# Shaping an antibody against the copper chaperone PCu(A)C

An aspartate sits at the end of a proline-rich loop in PCu(A)C, a copper chaperone from Zetaproteobacteria, placing a negative charge right after a run of nonpolar side chains. Here an antibody Fv facing this loop and the nearby strands is changed one residue at a time. Every structure and binding outcome below comes from computer prediction, with no laboratory measurement behind it.

Target sequence: MLLALLSASPAYADDLLIEDAWVRLSPPVADSTAAYMVVRNTGSESVKLTGVACDVADSAGMHAMRMDGNRMVMSPLSEVGIPANGEARFSPGGSHVMLMGLKHPLKEGEMVEIVFRLSDGENLTLSAPVRDMRAGHAQHSGMH

Starting antibody: VH: QVQLQESGAELVRPGASVKLSCKASGYTFTHYKMNWVKQRPGQGLEWIGNISPSGGFTNYNQKFKDKATLTVDKSSNTAYIQLSSPTSEDSAVYYCTRGDEWGGYWGQGTTLTVSA VL: DIQLTQSPALMSASPGEKVTMTCSASSSVGDMYWYQQKPRSSPKPWIYLTSNLASGVPARFSGSGSGTSYSLTISSMEAEDAATYYCQQFGNFRGTFGGGTKLELK

In silico complex, binder last:
Amino acid sequence: MLLALLSASPAYADDLLIEDAWVRLSPPVADSTAAYMVVRNTGSESVKLTGVACDVADSAGMHAMRMDGNRMVMSPLSEVGIPANGEARFSPGGSHVMLMGLKHPLKEGEMVEIVFRLSDGENLTLSAPVRDMRAGHAQHSGMH
Amino acid sequence: QVQLQESGAELVRPGASVKLSCKASGYTFTHYKMNWVKQRPGQGLEWIGNISPSGGFTNYNQKFKDKATLTVDKSSNTAYIQLSSPTSEDSAVYYCTRGDEWGGYWGQGTTLTVSA
Amino acid sequence: DIQLTQSPALMSASPGEKVTMTCSASSSVGDMYWYQQKPRSSPKPWIYLTSNLASGVPARFSGSGSGTSYSLTISSMEAEDAATYYCQQFGNFRGTFGGGTKLELK
Repeated sequence: MLLALLSASPAYADDLLIEDAWVRLSPPVADSTAAYMVVRNTGSESVKLTGVACDVADSAGMHAMRMDGNRMVMSPLSEVGIPANGEARFSPGGSHVMLMGLKHPLKEGEMVEIVFRLSDGENLTLSAPVRDMRAGHAQHSGMH
Repeated sequence: QVQLQESGAELVRPGASVKLSCKASGYTFTHYKMNWVKQRPGQGLEWIGNISPSGGFTNYNQKFKDKATLTVDKSSNTAYIQLSSPTSEDSAVYYCTRGDEWGGYWGQGTTLTVSA
Repeated sequence: DIQLTQSPALMSASPGEKVTMTCSASSSVGDMYWYQQKPRSSPKPWIYLTSNLASGVPARFSGSGSGTSYSLTISSMEAEDAATYYCQQFGNFRGTFGGGTKLELK
């Protein structure tokens, strides 16, 4: 007798790896910030990120950014595809996760939990540290 | 399109509490801080403080901490500033502004006159 | 609160002149915001995040700076640029404005 009750379809989340995750330190003027990461798909099937949520924010979403002249334009993305054996990259100046309506000021080093919804209906949870956006430009961090 | 509509001009007696309003439209109210700025006639800009509608937390210029109280009503997308014990020094134009690191939006200003 | 000192308080420039005004902070700040205000008008966002021009701002304007020292530059003065310019910062979650620089057409 095969134990078919123990057989479960692999969840897409089991094939996804999060790399280089961080949340930009919220600028004092803003009630929003961005999260960045690389989502790598080690599986044989493509996966889509279909939503995102974050408890420290009123709402969260995926966005693309581009320049229109000297003005930045952000456009919401309803989904982001991750090819089989490929990746989705969220980086400054490109696609990113927006955290909108922050419920409290974020602090450098604070860990923020972000939850992605996947195309198979499962969730992928990650924890990302808050970092000062200027950390890469200020190698002598005493300036912050 | 983003609009900030402030309440109309007010004339009050010294000591009477006053509450000015700023109704927001064209965006999700809880996603942005609302700031208040004072400008006396012929004078520069003074930042009073701001409020984050989502969490209700406030930041005040220390000069105004005992003068101004900032609140919001999320159901009506309206921000308020209440001024306690007004004096002639409080006679000014009061602006609400939606802060964002990518730019901002300003209301038209509300003139408050505290009769001497 | 962080103090912002704008210099000069008053200046004049002829059409075509390069204009530079400064904003000094009492302690290091992350970014600077600039506003243009004309008489009987609300301030207009002019420069955000130190160097980015707000919508509709002519390309002759630029902003620069870091730490405690920031500037606004007009590469070639136009008559319509006569206005008062204010700087603002939000360090430690508390905003402050500079005292303003009034720019007059000579």

The prefixes H: and L: mark the antibody's heavy and light chains, each numbered sequentially, and residues without a prefix belong to the target. Each mutant is built on and compared with the baseline, the best design so far.

## L:L53A

Problem: L:Leu53, in CDR-L2, only grazes Asn70. What happens when it shrinks to alanine?

Solution: The change is predicted to be severely damaging, and no reliable binding pose emerges. So faint a contact does not explain the loss, though the leucine may help support its own loop.

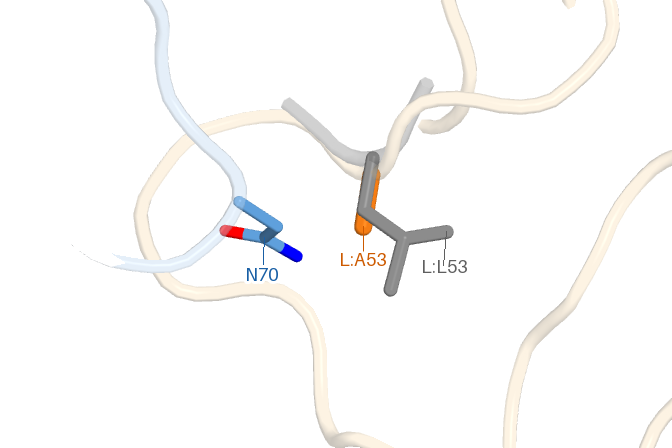
L:L53A near Asn70, with the old side chain in gray, the new one in orange and target residues in blue. Dashes in these pictures mark polar contacts in a single prediction; only those that persist from model to model count as bonds in the text.

## H:E101R

Problem: H:Glu101, in CDR-H3, forms a salt bridge with Arg24 and rests against Pro27. How does reversing its charge play out?

Solution: The reversal is predicted to be tolerated, with about the same binding. The arginine gives up the salt bridge, lies against Pro27 and Ala30, and hydrogen bonds to the side chain and backbone of Ser32. These contacts may offset the lost charge pair. The baseline keeps glutamate.

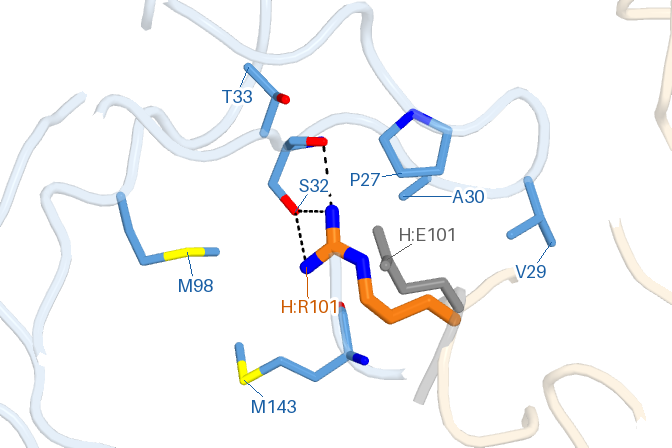
H:E101R with Pro27, Ala30 and Ser32.

## H:Y32F

Problem: H:Tyr32, in CDR-H1, makes marginal contact with Asp31. Does removing its hydroxyl matter?

Solution: Predicted binding is essentially unchanged. Phenylalanine brushes Asp31 just as lightly, suggesting that the hydroxyl adds little. Tyrosine stays.

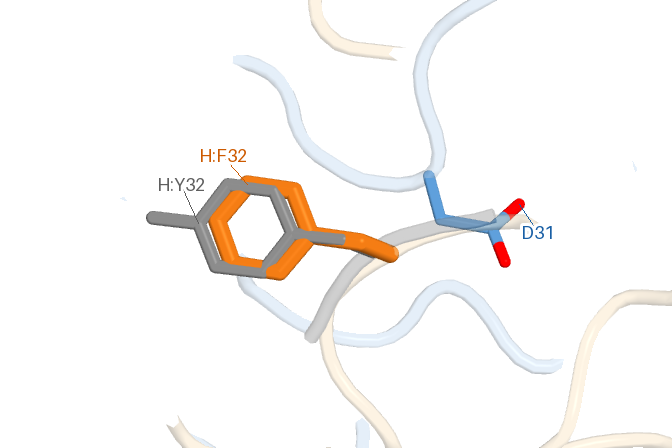
H:Y32F beside Asp31.

## L:Y33I

Problem: L:Tyr33, in CDR-L1, lightly touches Val29. How does isoleucine fare next to this nonpolar neighbor?

Solution: This mutant is expected to be a much weaker binder and has no convincing pose. Hydrophobicity alone seems insufficient. The flat ring may shape the surrounding antibody surface in a way a branched chain cannot.

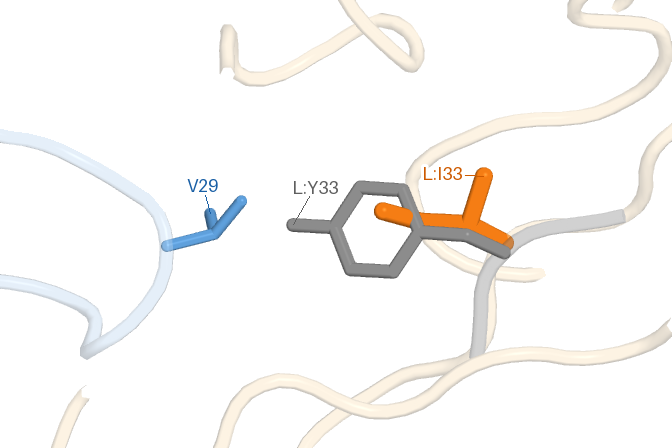
L:Y33I beside Val29.

## H:G55Q

Problem: H:Gly55, in CDR-H2, just reaches Leu102 and Lys103. What does a polar side chain do here?

Solution: Glutamine is predicted to diminish binding sharply, leaving the complex without a dependable pose. Glycine permits backbone angles that other residues resist, and this loop may need that freedom or the empty space.

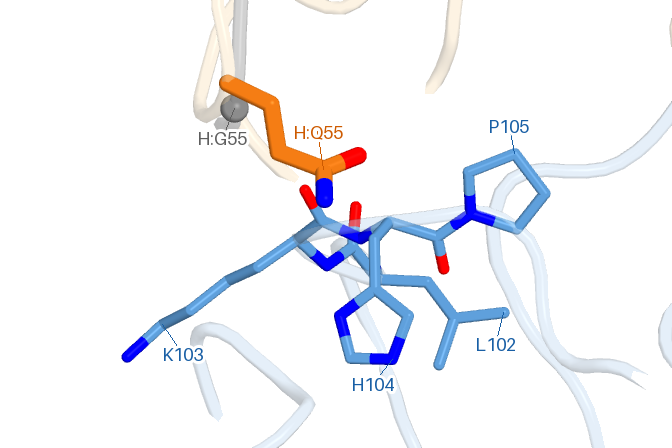
H:G55Q near Leu102, Lys103, His104 and Pro105.

## H:S54Q

Problem: H:Ser54, also in CDR-H2, sits against Gly101 and hydrogen bonds to its backbone. What follows from a longer hydrogen-bonding side chain?

Solution: A far weaker binder is expected, with no credible pose. Serine bonds at short range, and glutamine probably cannot fit its amide into the same gap.

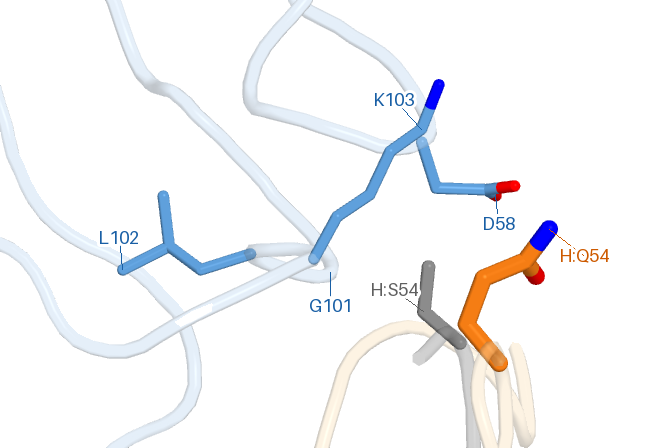
H:S54Q near Asp58, Gly101, Leu102 and Lys103.

## H:K33I

Problem: H:Lys33, in CDR-H1, lies along Val29, Ala30 and Asp31 and forms a salt bridge with the aspartate. How does a purely nonpolar residue compare?

Solution: Isoleucine is predicted to be highly damaging, and the pose becomes uncertain. It might suit Val29 and Ala30, but it offers Asp31 no countercharge, which is the likely cost.

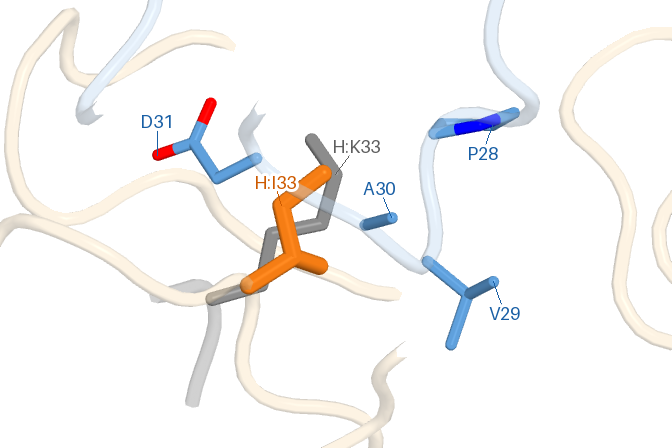
H:K33I against Pro28, Val29, Ala30 and Asp31.

## H:K33E

Problem: Glutamate is flexible and charged like H:Lys33, but opposite in sign. What happens when it takes the lysine's place along Val29, Ala30 and Asp31?

Solution: Predicted binding again diminishes steeply, with no trustworthy pose. Glutamate would repel Asp31. Since neutral isoleucine also does badly, the shared cause is probably the missing salt bridge, and lysine remains.

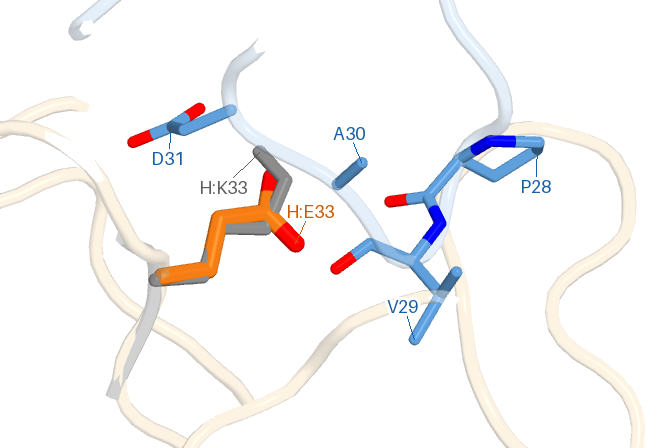
H:K33E against Pro28, Val29, Ala30 and Asp31.

## H:F57R

Problem: H:Phe57, in CDR-H2, rests on Lys103, His104 and Pro105. What comes of trading its ring for a positive charge?

Solution: The change is predicted to be advantageous, and this mutant becomes the baseline. Arginine forms a salt bridge with Asp58 and still leans on Lys103, despite their like charges.

The pose also shifts. New hydrogen bonds join the H:His31 backbone to Ser32, H:Lys33 to the Ala30 backbone, and H:Ser54 to Ser59. Meanwhile H:Thr30 loses its bond to Asp58, H:His31 loses its bond to Ser59, and H:Lys33 leaves Val29. The gain plausibly reflects both the new charge pair and this rearrangement.

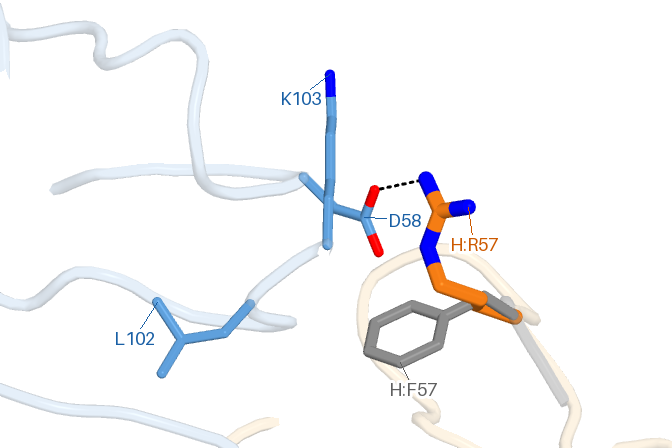
H:F57R with Asp58, Leu102 and Lys103.

## L:Y33R

Problem: In the shifted pose, L:Tyr33 sits firmly against Val29. What does arginine do in its place?

Solution: Arginine is predicted to be very damaging, and no clear pose is found. Valine offers nothing to a charge. With both isoleucine and arginine faring poorly, the position appears to need tyrosine's particular shape.

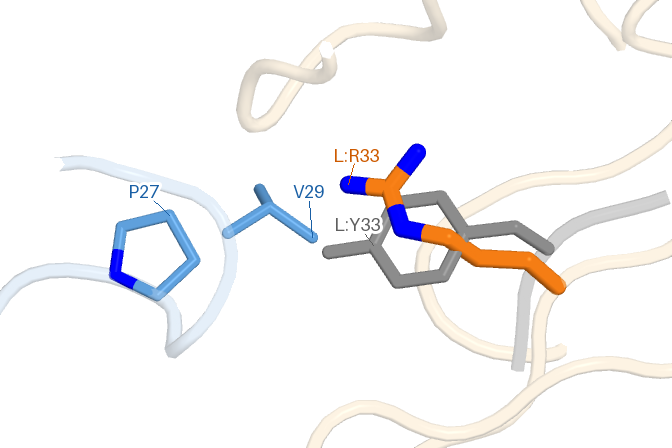
L:Y33R near Pro27 and Val29.

## H:S52H

Problem: H:Ser52, in CDR-H2, hydrogen bonds to Asp31. How does histidine, a larger potential donor, compare?

Solution: The mutant is expected to be a weaker binder. Histidine keeps the bond and presses against Asp31 and Gly101, while L:Phe93 also reaches Asp31. However, H:Lys33 loses its bond to the Ala30 backbone, and H:Ser54 parts from Ser59 and Met100. The ring seems to make room for itself at its neighbors' expense.

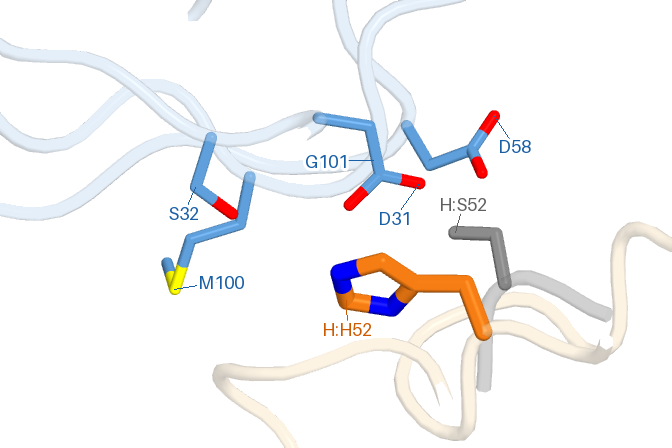
H:S52H among Asp31, Ser32, Asp58, Met100 and Gly101.

## H:S52Y

Problem: Tyrosine retains the hydroxyl that H:Ser52 offers Asp31, but carries it on a ring. What is the effect?

Solution: Tyrosine is predicted to diminish binding greatly. It abandons Asp31, lies against Asp58, Met100 and Gly101, and hydrogen bonds to Ser59. H:Arg57 gains bonds to the Gly101 and Leu102 backbones, and L:Phe93 meets Asp31. Yet the hydrogen bonds from H:His31 to Ser32, H:Lys33 to Ala30 and H:Ser54 to Ser59 all disappear. Bulk here apparently disrupts the surrounding network, so serine stays.

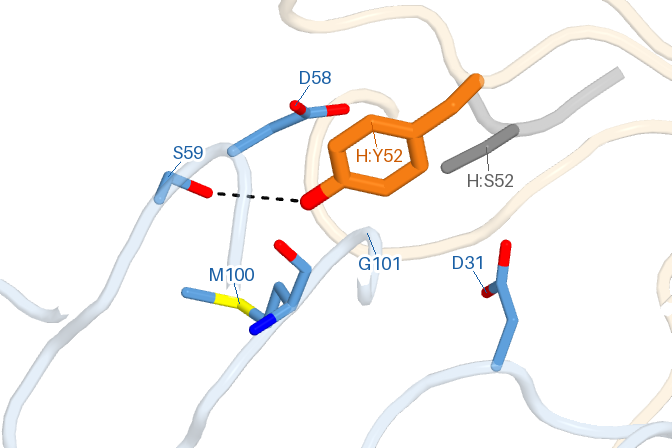
H:S52Y among Asp31, Asp58, Ser59, Met100 and Gly101.

## H:G55R

Problem: H:Gly55 now lies at the edge of contact with Asp58. How does arginine fare beside this acidic residue?

Solution: A much weaker binder is expected. Arginine rests on Asp58 and hydrogen bonds to its backbone without forming a salt bridge, and H:Ser54 loses touch with Met100. As with glutamine, adding a side chain may strain or crowd the loop.

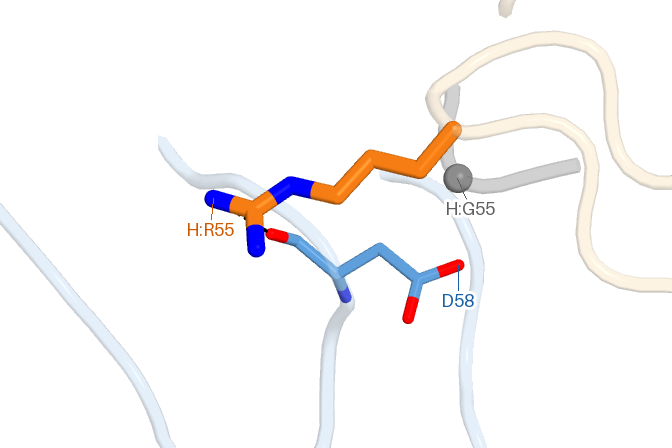
H:G55R beside Asp58.

## H:H31F

Problem: H:His31, in CDR-H1, sits against His63, Met98 and Met100, and its backbone hydrogen bonds to Ser32. What happens with a nonpolar ring instead?

Solution: Phenylalanine is predicted to boost binding and joins the baseline. It preserves those contacts and also reaches Met74. Flexible, nonpolar methionines fit well around aromatic rings, so this patch probably suits phenylalanine better than the more polar histidine.

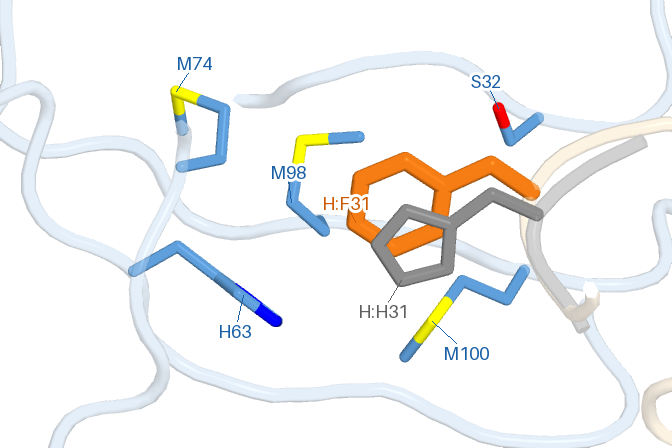
H:H31F with Ser32, His63, Met74, Met98 and Met100.

## The resulting design

The best design carries H:H31F/H:F57R. It is expected to be a far stronger binder than the starting antibody, although confidence in its modelled interface is only moderate.

Final antibody: VH: QVQLQESGAELVRPGASVKLSCKASGYTFTFYKMNWVKQRPGQGLEWIGNISPSGGRTNYNQKFKDKATLTVDKSSNTAYIQLSSPTSEDSAVYYCTRGDEWGGYWGQGTTLTVSA VL: DIQLTQSPALMSASPGEKVTMTCSASSSVGDMYWYQQKPRSSPKPWIYLTSNLASGVPARFSGSGSGTSYSLTISSMEAEDAATYYCQQFGNFRGTFGGGTKLELK

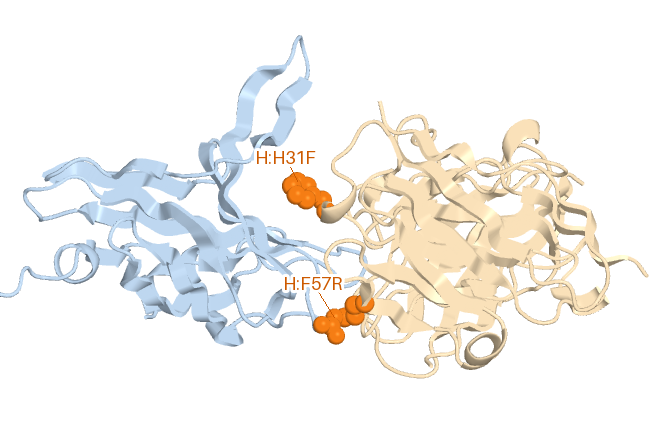
The whole final complex, with the target in pale blue, the antibody in pale orange and the changed side chains as orange spheres.

## What this target wants from a binder

The predictions favor a positive partner for each of two aspartates: H:Lys33 for Asp31 and H:Arg57 for Asp58. They also favor a nonpolar aromatic ring, H:Phe31, on the patch formed by His63, Met74, Met98 and Met100.

In CDR-H2 the preference is for small residues. H:Ser52 bonds to Asp31, H:Ser54 bonds to Ser59, and H:Gly55 likely gives the loop its room or shape.

The light chain covers the proline-rich loop, with L:Tyr33 on Val29, L:Leu49 on Pro27, L:Phe90 on Pro28 and Val29, and L:Phe93 spanning Pro28, Leu102, His104 and Pro105. L:Asp31 adds a salt bridge to Arg134. Of these positions only L:Tyr33 is tested, and the predictions favor keeping it. There is more latitude at H:Tyr32 and at H:Glu101, whose salt bridge to Arg24 appears replaceable, at least in the starting pose.

The predictions argue against removing the positive charge at H:Lys33, adding bulk at H:Ser52, H:Ser54 or H:Gly55, and assuming that a residue with little target contact, such as L:Leu53, is free to change.